# Designing a minibinder against a glycoside hydrolase family 13 N-terminal domain

This site asks a binder to satisfy exposed backbone amides and carbonyls while covering a surface that mixes nonpolar side chains with arginines. Polar groups that lose their water need new partners, and side chains must fit without prying the backbones apart. The target comes from a bacterial glycoside hydrolase family 13 N-terminal domain-containing protein, and the binder has 67 residues. All structures and binding outcomes here are computed, not measured.

Target sequence: MSSNVTIGSSAPLGATVQPSGVNFSVYSKNVSLVELLLFDSEDDIKPARVIALDAQKNRTYHYWHVLVPGLEPGQLYGFRATGEFNPKQGLRGRRAAVRPG

Starting binder: MEPEVEETKDGTLIVRLPDGTVVKAFADGSVLASSNGKITILMMDPDEVIVKDKNGKPWTIDFIPEN

Predicted structure:
Amino acid sequence: MSSNVTIGSSAPLGATVQPSGVNFSVYSKNVSLVELLLFDSEDDIKPARVIALDAQKNRTYHYWHVLVPGLEPGQLYGFRATGEFNPKQGLRGRRAAVRPG
Amino acid sequence: MEPEVEETKDGTLIVRLPDGTVVKAFADGSVLASSNGKITILMMDPDEVIVKDKNGKPWTIDFIPEN
């Protein structure tokens, strides 16, 4: 599927519904690649669409952003971030520590 | 109510926040925050994610190596 995304805006943070589509902005430091993942169902383990963000066009400071046309409010989404000096290794073998704030 | 963390056989980490928000961190490094459509991912690094739950409360999830 071809992507007709545009650069979008770095603010506001999060997913913002606009007349032209949904603007996504996420803070990510010390990464070489951020991918926006669109899901059809919260039970899916594979995204329906992967949009790789360009570090030159889709980044302002440490905010990665993109405007995706044609999306509905409530679109399920996620991200995947790859470290600058640590190629993507996934999260296998890790534990999660959760704290408020 | 305390956050709950589960690891599946596939290596997916499932984090359940007190308000019912579910964050899934897949083995390939992808993160989906989902529950009733109002979840916002604020920050995403390879080993940390910050999400805003359904009530607007922020939560930090650190993915910590075992070794």
């Amino acid at each position: 599927m071809s992507s007709n995304v545009t650069i979008g805006s770095s603010a506001p943070l999060g997913a913002t519904v606009q007349p032209s589509g949904v603007n996504f902005s996420v803070y990510s430091k010390n990464v070489s690649l951020v991918e926006l993942l669109l899901f059809d169902s919260e039970d899916d383990i594979k995204p329906a669409r992967v949009i790789a963000l360009d570090a030159q066009k889709n980044r302002t400071y440490h905010y990665w952003h993109v405007l995706v046309p044609g999306l509905e409010p409530g679109q399920l989404y996620g991200f995947r971030a790859t470290g600058e000096f640590n190629p993507k290794q996934g999260l296998r073998g890790r534990r999660a520590a959760v704290r408020p704030g | 109510m305390e956050p709950e963390v589960e690891e599946t056989k596939d290596g997916t980490l499932i984090v359940r926040l007190p308000d019912g928000t579910v964050v899934k961190a897949f083995a390939d490094g992808s993160v989906l925050a989902s529950s009733n459509g109002k979840i916002t991912i604020l920050m995403m690094d390879p080993d940390e994610v910050i999400v805003k739950d359904k009530n607007g409360k922020p939560w930090t999830i650190d993915f910590i190596p075992e070794n």

Every mutation is in the binder. Each step is compared with the working design, the best one found up to that point.

## Step 1: V15W/I41W

Binder V15, in strand 2, packs on target V98. I41, in strand 4, lies against target Y77, G78 and F79, with a backbone hydrogen bond to Y77. Introduced together, V15W/I41W is a predicted setback for binding. No reliable pose emerges, so crowding by the tryptophans is only a guess. Neither is kept.

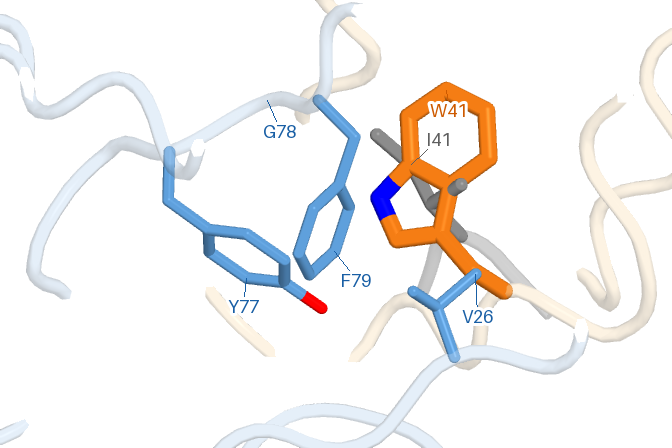
I41W near target V26, Y77, G78 and F79, with the old side chain gray, the new one orange and target residues blue. Dashes in these pictures mark polar contacts in a single prediction; only those that persist from model to model count as bonds in the text.

## Step 2: T60I

Binder T60, in strand 6, pairs backbones with target R99, packs on it and hydrogen-bonds to the G101 backbone. The predicted result for T60I is a neutral change. Isoleucine keeps the pairing and replaces the G101 bond with packing, apparently an even trade. T60 stays.

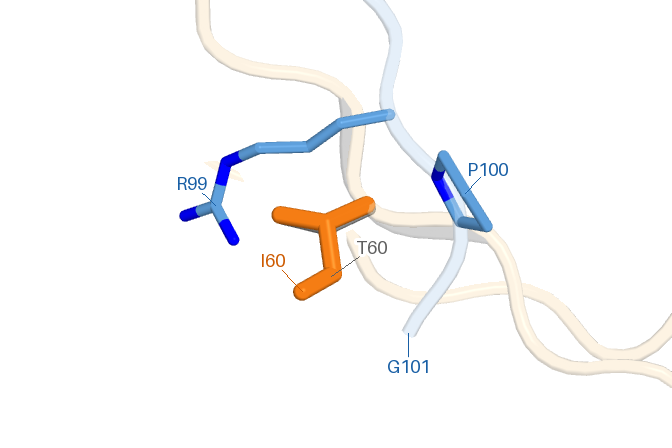
T60I beside target R99, P100 and G101.

## Step 3: A33I

Binder loop residue A33 only grazes target Y77. Given A33I, predicted binding stays about level. I33 forms a backbone hydrogen bond with target F79, while binder F26 leaves target F39 and I45. The pose seems to shift with no net benefit, and A33 stays.

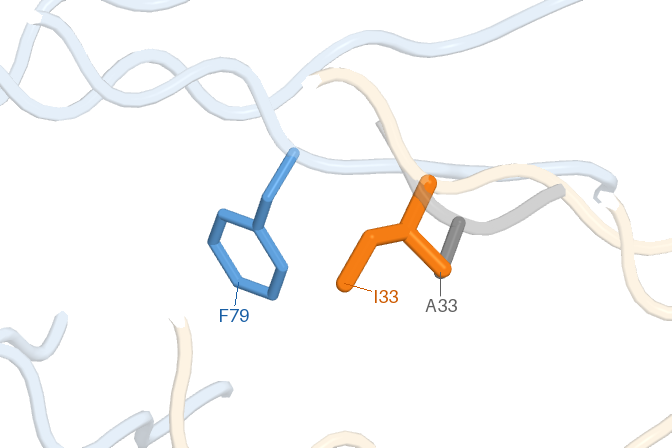
A33I near target F79, with the old binder laid onto the new pose.

## Step 4: M43R

Binder M43, in strand 4, packs on target Y27. Taken on its own, M43R appears binding-neutral in the prediction. Arginine also packs on Y27, probably because its aliphatic stem can stand in for methionine. The mutation is not adopted.

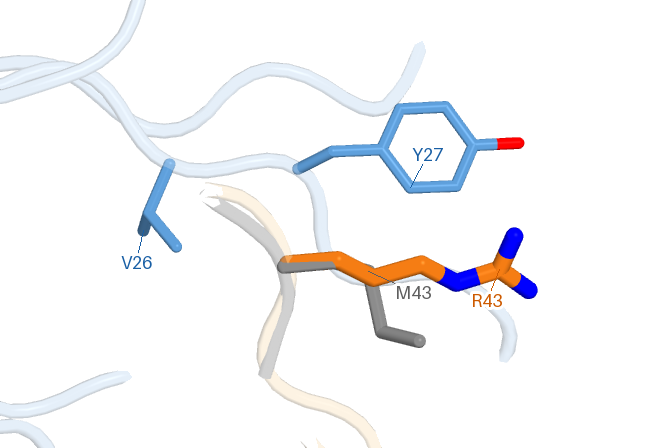
M43R beside target V26 and Y27.

## Step 5: A27R/V31E

Binder loop residues A27 and V31 make backbone hydrogen bonds with target L91 and F79, respectively. Given A27R/V31E, the binder is expected to bind worse. E31 gains a salt bridge to target R80, but both backbone bonds go, and binder K24 and F26 lose contacts with target E42 and F39. The new ion pair may not repay the wider disturbance. Both mutations are dropped.

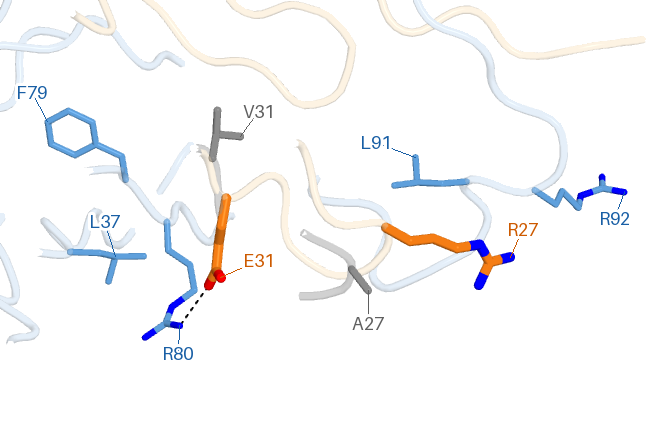
A27R/V31E among target L37, F79, R80, L91 and R92.

## Step 6: L32M/N36D

Binder loop residue L32 packs on target F39, E42 and Y77, while N36 has no lasting contact. In this binder, L32M/N36D is a predicted improvement. M32 retains F39 and E42, D36 settles against target G74, and binder S35 gains a hydrogen bond to the G74 backbone. Flexible methionine may let the loop seat better, though aspartate could equally be responsible. The pair enters the working design.

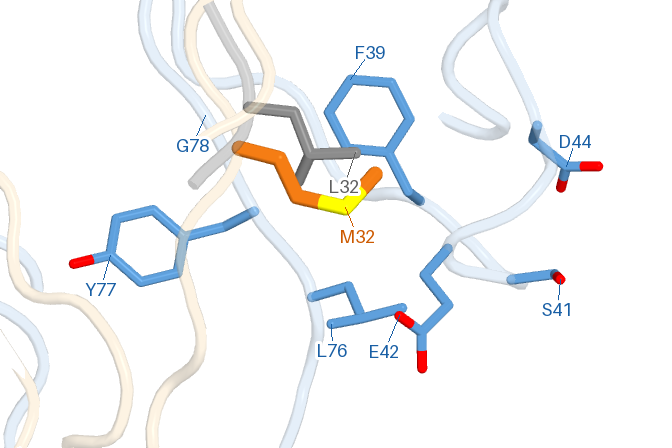
L32M among target F39, S41, E42, D44, L76, Y77 and G78.

## Step 7: A25L

Binder A25, in strand 3, makes glancing contact with target L91. In the prediction, A25L amounts to a setback. Leucine engages L91 no better, while binder V5 and W59 lose their packing on target A96 and V98. The added bulk may displace neighboring strands. A25 stays.

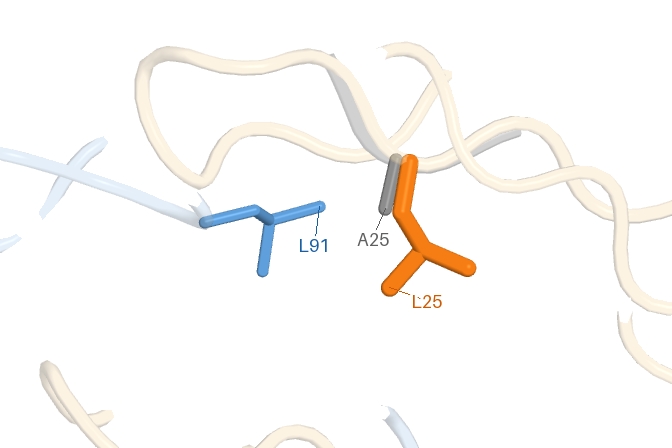
A25L near target L91.

## Step 8: S35T

Binder loop residue S35 hydrogen-bonds to the backbone of target G74 and Q75 and packs on Q75. With S35T, predicted binding rises. Threonine keeps those bonds, adds one to the target E72 backbone, and packs on target A15, V22, F24 and Y77. Its extra methyl group probably fills a nonpolar recess while the hydroxyl stays satisfied. T35 joins the working design.

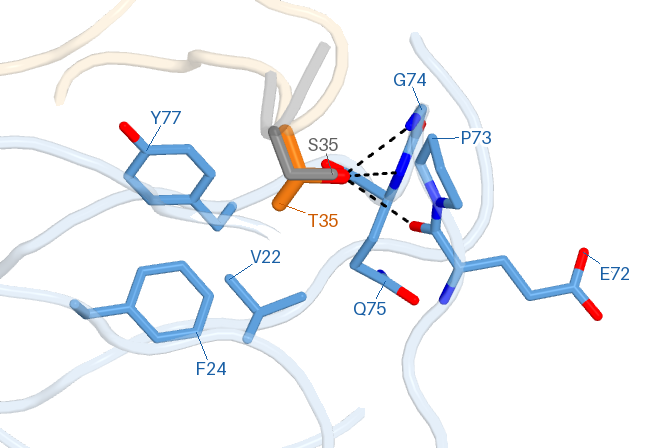
S35T among target V22, F24, E72, P73, G74, Q75 and Y77.

## Step 9: F63S/E66T

Binder F63, in strand 6, now packs on target A96, and E66, in the tail, on R94 and R95. As a pair, F63S/E66T appears to disfavor modelled binding. S63 hydrogen-bonds to target R94 and T66 to the G93 backbone, but both F63's and binder V5's packing on A96 disappears. Exposed hydrogen bonds compete with water and may be poor substitutes for nonpolar cover. Neither mutation is kept.

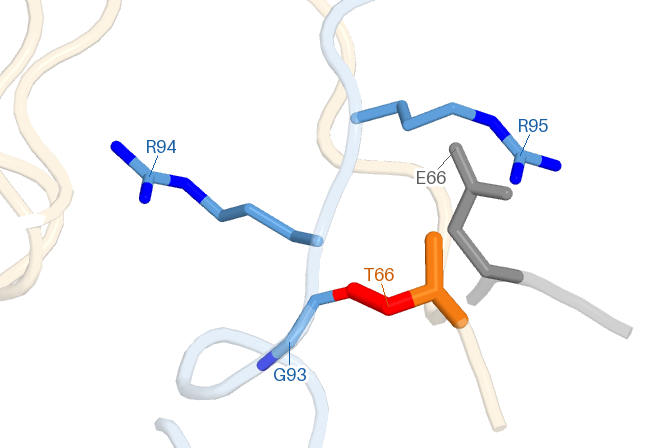
E66T beside target G93, R94 and R95.

## Step 10: A27V/D62M

Binder A27 has its backbone bond with target L91. D62, in strand 6, pairs backbones with target A97 and forms a salt bridge with R99. If given A27V/D62M, the binder is predicted to bind better.

M62 keeps the pairing and packs on A97, and binder T60 gains a backbone bond with target G101. V27 only brushes L91, and R99 loses its salt bridges to both D62 and binder E48. Nonpolar packing along the strand may be worth more than those ion pairs, although neither mutation is tested alone. Both are carried forward.

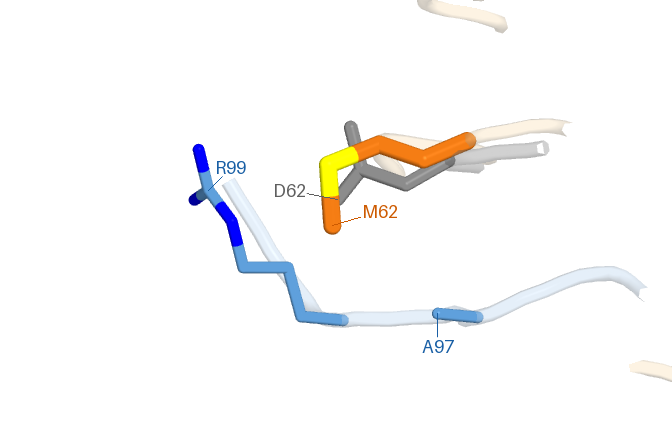
D62M beside target A97 and R99.

## Step 11: T35S/M44I

Binder T35 occupies the recess by target V22 and F24. M44, in strand 4, makes backbone bonds to target Y27 and S28 and packs on F79. Introducing T35S/M44I is a predicted setback. I44 adds packing on target V26 and A81, but S35 retains only its hydrogen bonds. Given step 8, the missing methyl group is the likelier cause. The pair is discarded.

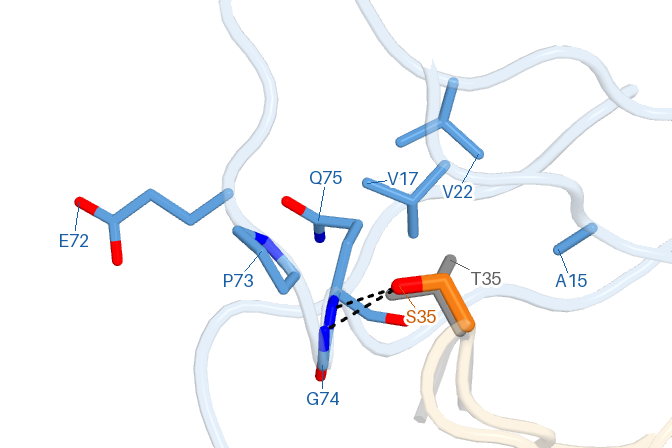
T35S among target A15, V17, V22, E72, P73, G74 and Q75.

## Step 12: F26V/D45E

Binder F26, in strand 3, packs on target F39 and I45, and D45, in strand 4, hydrogen-bonds to target S28. The computed verdict on F26V/D45E is a setback. V26 touches the same partners, while E45 trades the S28 bond for bonds to the backbone of target K29 and N30. Valine may cover less surface, or glutamate may overreach, but the contacts do not settle it. Neither is kept.

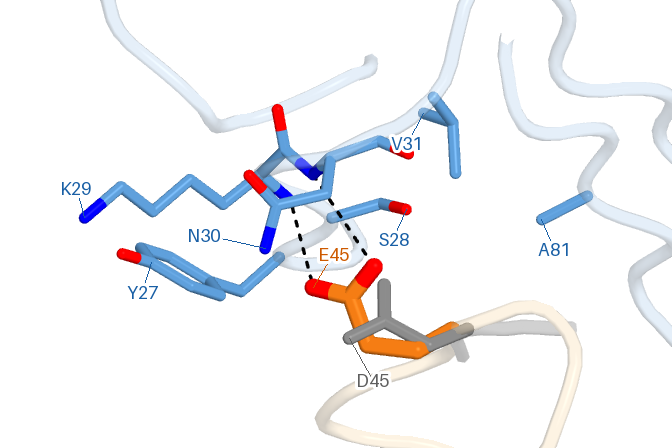
D45E near target Y27, S28, K29, N30, V31 and A81.

## Step 13: T35D/I64D

Binder T35 both packs and hydrogen-bonds in its recess, and I64, in strand 6, pairs backbones with target R95 and packs on it. Given T35D/I64D, predicted binding drops sharply. D35 holds no stable contact, and D64 merely skims target R94 and R95. A carboxylate is probably costly to bury among nonpolar groups, and aspartate is a poor strand former, so both sites may suffer. The working design is unchanged.

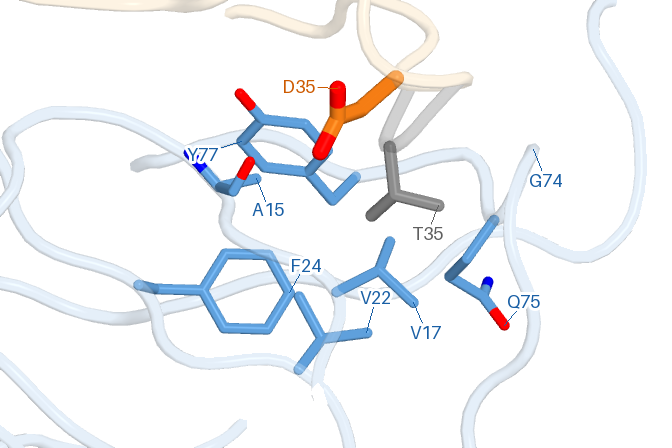
T35D near target A15, V17, V22, F24, G74, Q75 and Y77.

## Step 14: V15E/K38Q

Binder V15 packs on target V98, while loop residue K38 has no persistent partner. Taken together, V15E/K38Q appears to disfavor binding strongly in the model. E15 still meets V98, Q38 stays unengaged, and binder M62 loses its packing on target A97. Charge against a nonpolar patch is the plausible cost, though it is not isolated. Both are dropped.

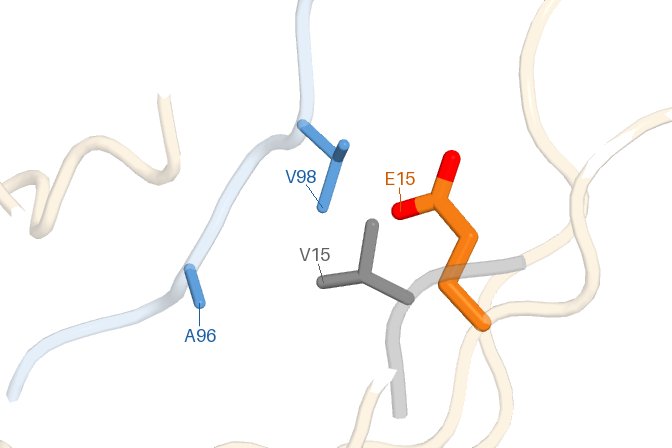
V15E beside target A96 and V98.

## Step 15: A33I

In the current working design, binder A33 pairs backbones with target Y77 and packs on it. Given A33I now, the binder is expected to bind far worse. I33 keeps those contacts, but binder T35 loses its packing on target V22 and F24. The branched side chain probably pushes the loop out of its recess. A mutation tolerated in step 3 thus seems costly once the loop is closely seated, and A33 stays.

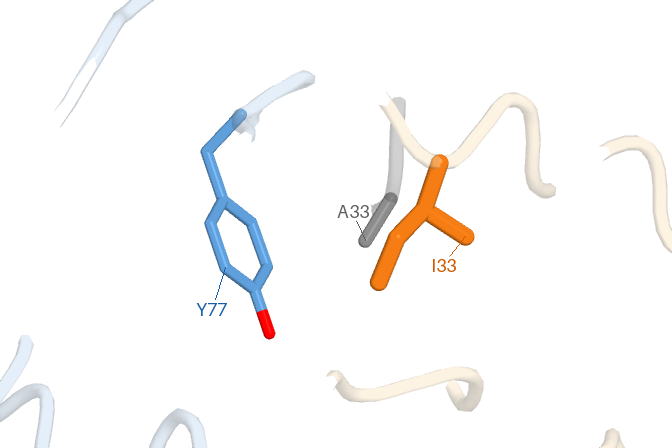
A33I against target Y77.

## Step 16: P46F/P58Y

Binder loop residue P46 packs on target V31 and A81, and P58, in strand 6, packs and pairs backbones with target G101. Introduced here, P46F/P58Y is a predicted setback. F46 leaves its old partners for target F85, and binder D45 loses its bond to target S28. Y58 preserves the G101 contacts. Compact, rigid proline may hold the turn at 46 better, though either replacement could contribute. Both prolines stay.

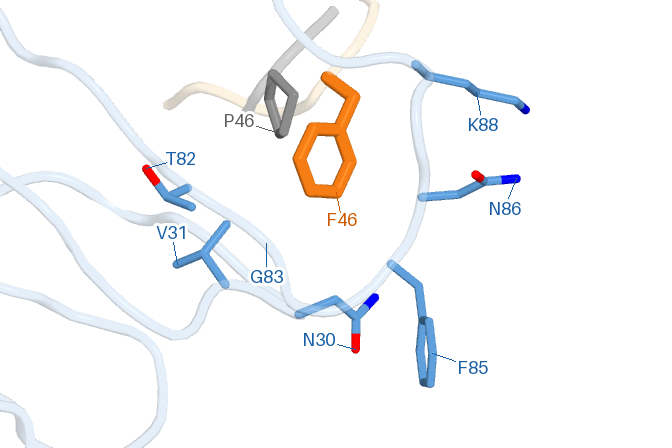
P46F near target N30, V31, T82, G83, F85, N86 and K88.

## Step 17: M32G

Binder M32 now packs on target F39, E42 and L76. The prediction for M32G is a setback. Glycine only grazes target Y77 and G78, and binder F26 also loses F39. Removing the side chain probably uncovers this patch and loosens the loop. M32 stays.

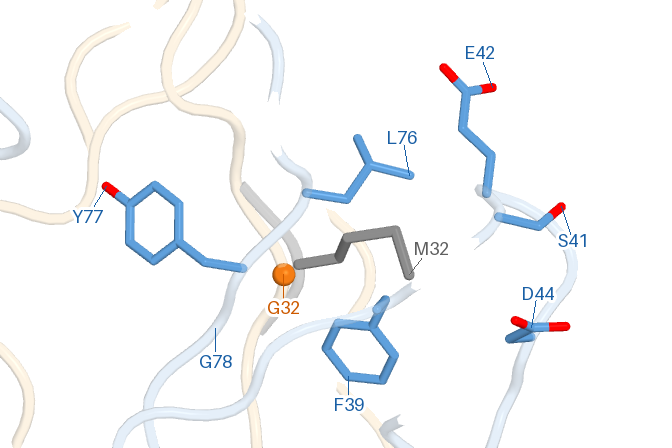
M32G among target F39, S41, E42, D44, L76, Y77 and G78.

## Step 18: S30Q

Binder loop residue S30 lightly touches target L37 and F79. With S30Q, computed binding drops. Glutamine brushes more neighbors without engaging any firmly, while binder D28 loses its salt bridge to target R80 and F26 its packing on target F39. The longer side chain seems to crowd them, so S30 stays.

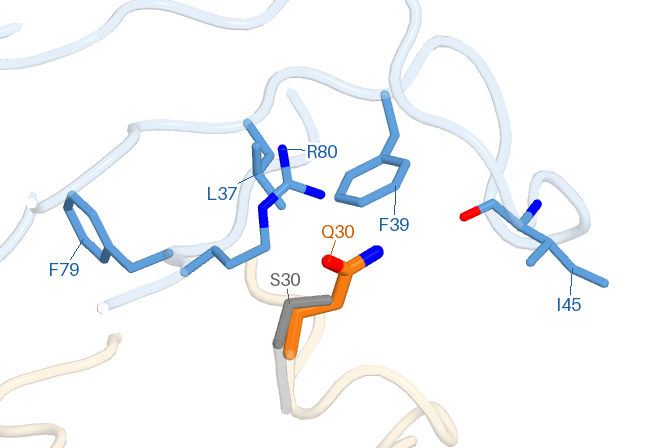
S30Q among target L37, F39, I45, F79 and R80.

## Step 19: V5Y/F63H

Binder V5, in strand 1, packs on target A96, and F63 now rests on target R94. In combination, V5Y/F63H appears to weaken predicted binding greatly. Y5 moves to target A97 and hydrogen-bonds to the V98 backbone, H63 scarcely reaches target R95, and binder T60 loses its backbone pairing with target G101. A bulkier residue at 5 or a more polar one at 63 may unsettle strand 6. Neither is kept.

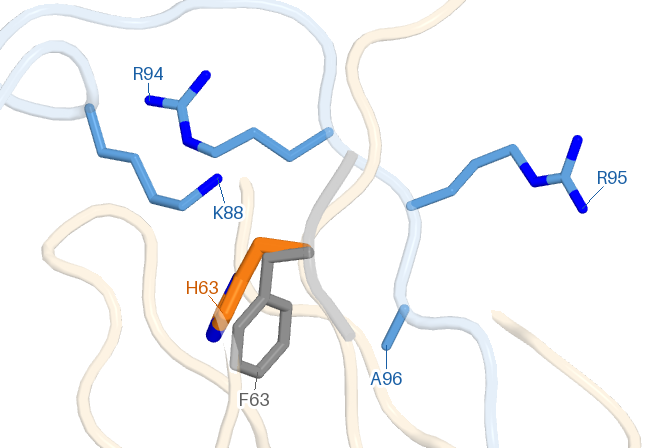
F63H near target K88, R94, R95 and A96.

## The final design

The best design is the one from step 10, carrying A27V/L32M/S35T/N36D/D62M. It is predicted to bind far better than the start, and its modelled interface is confident.

Final binder: MEPEVEETKDGTLIVRLPDGTVVKAFVDGSVMASTDGKITILMMDPDEVIVKDKNGKPWTIMFIPEN

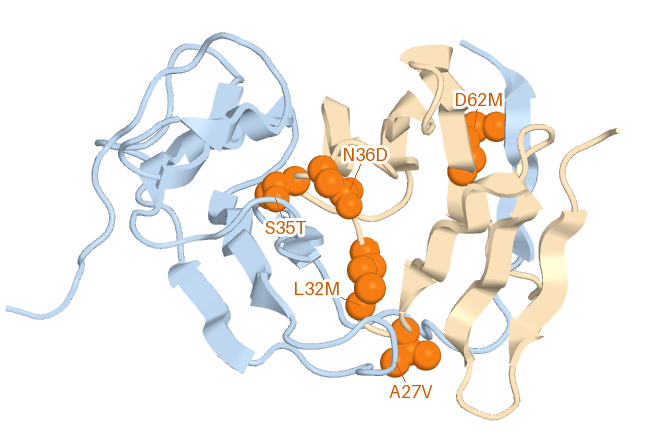
The final complex, with the target pale blue, the binder pale orange and side chains that differ from the start as orange spheres.

## What the target wants

The predictions favor backbone pairing backed by well-fitted nonpolar side chains. Binder strand 4 bonds to target Y27, S28 and Y77, with I41, L42 and M44 supplying packing. Strand 6 runs along target R95 to G101, where V5, V15, W59, I61, M62 and I64 cover the surface and F63 rests on R94. Methionine at 62 is favored alongside V27, even at the price of salt bridges.

The clearest preference is threonine at binder 35, offering a hydroxyl to the target backbone and a methyl group to the recess by target V22 and F24. Its loop does best with a long nonpolar residue at 32, small residues at 30 and 33, and D36, which is tested only with M32. Binder D28 pairs with target R80, and positions 43 and 60 show some latitude.

The predictions argue against added bulk at binder 25, 30 and 33, and against glycine at 32. Paired mutations suggest, less directly, avoiding acids at 15, 35 and 64, large aromatics at 5, 15, 41 and 46, and polar replacements for F63. Above all, they favor preserving the fit of the loop around T35.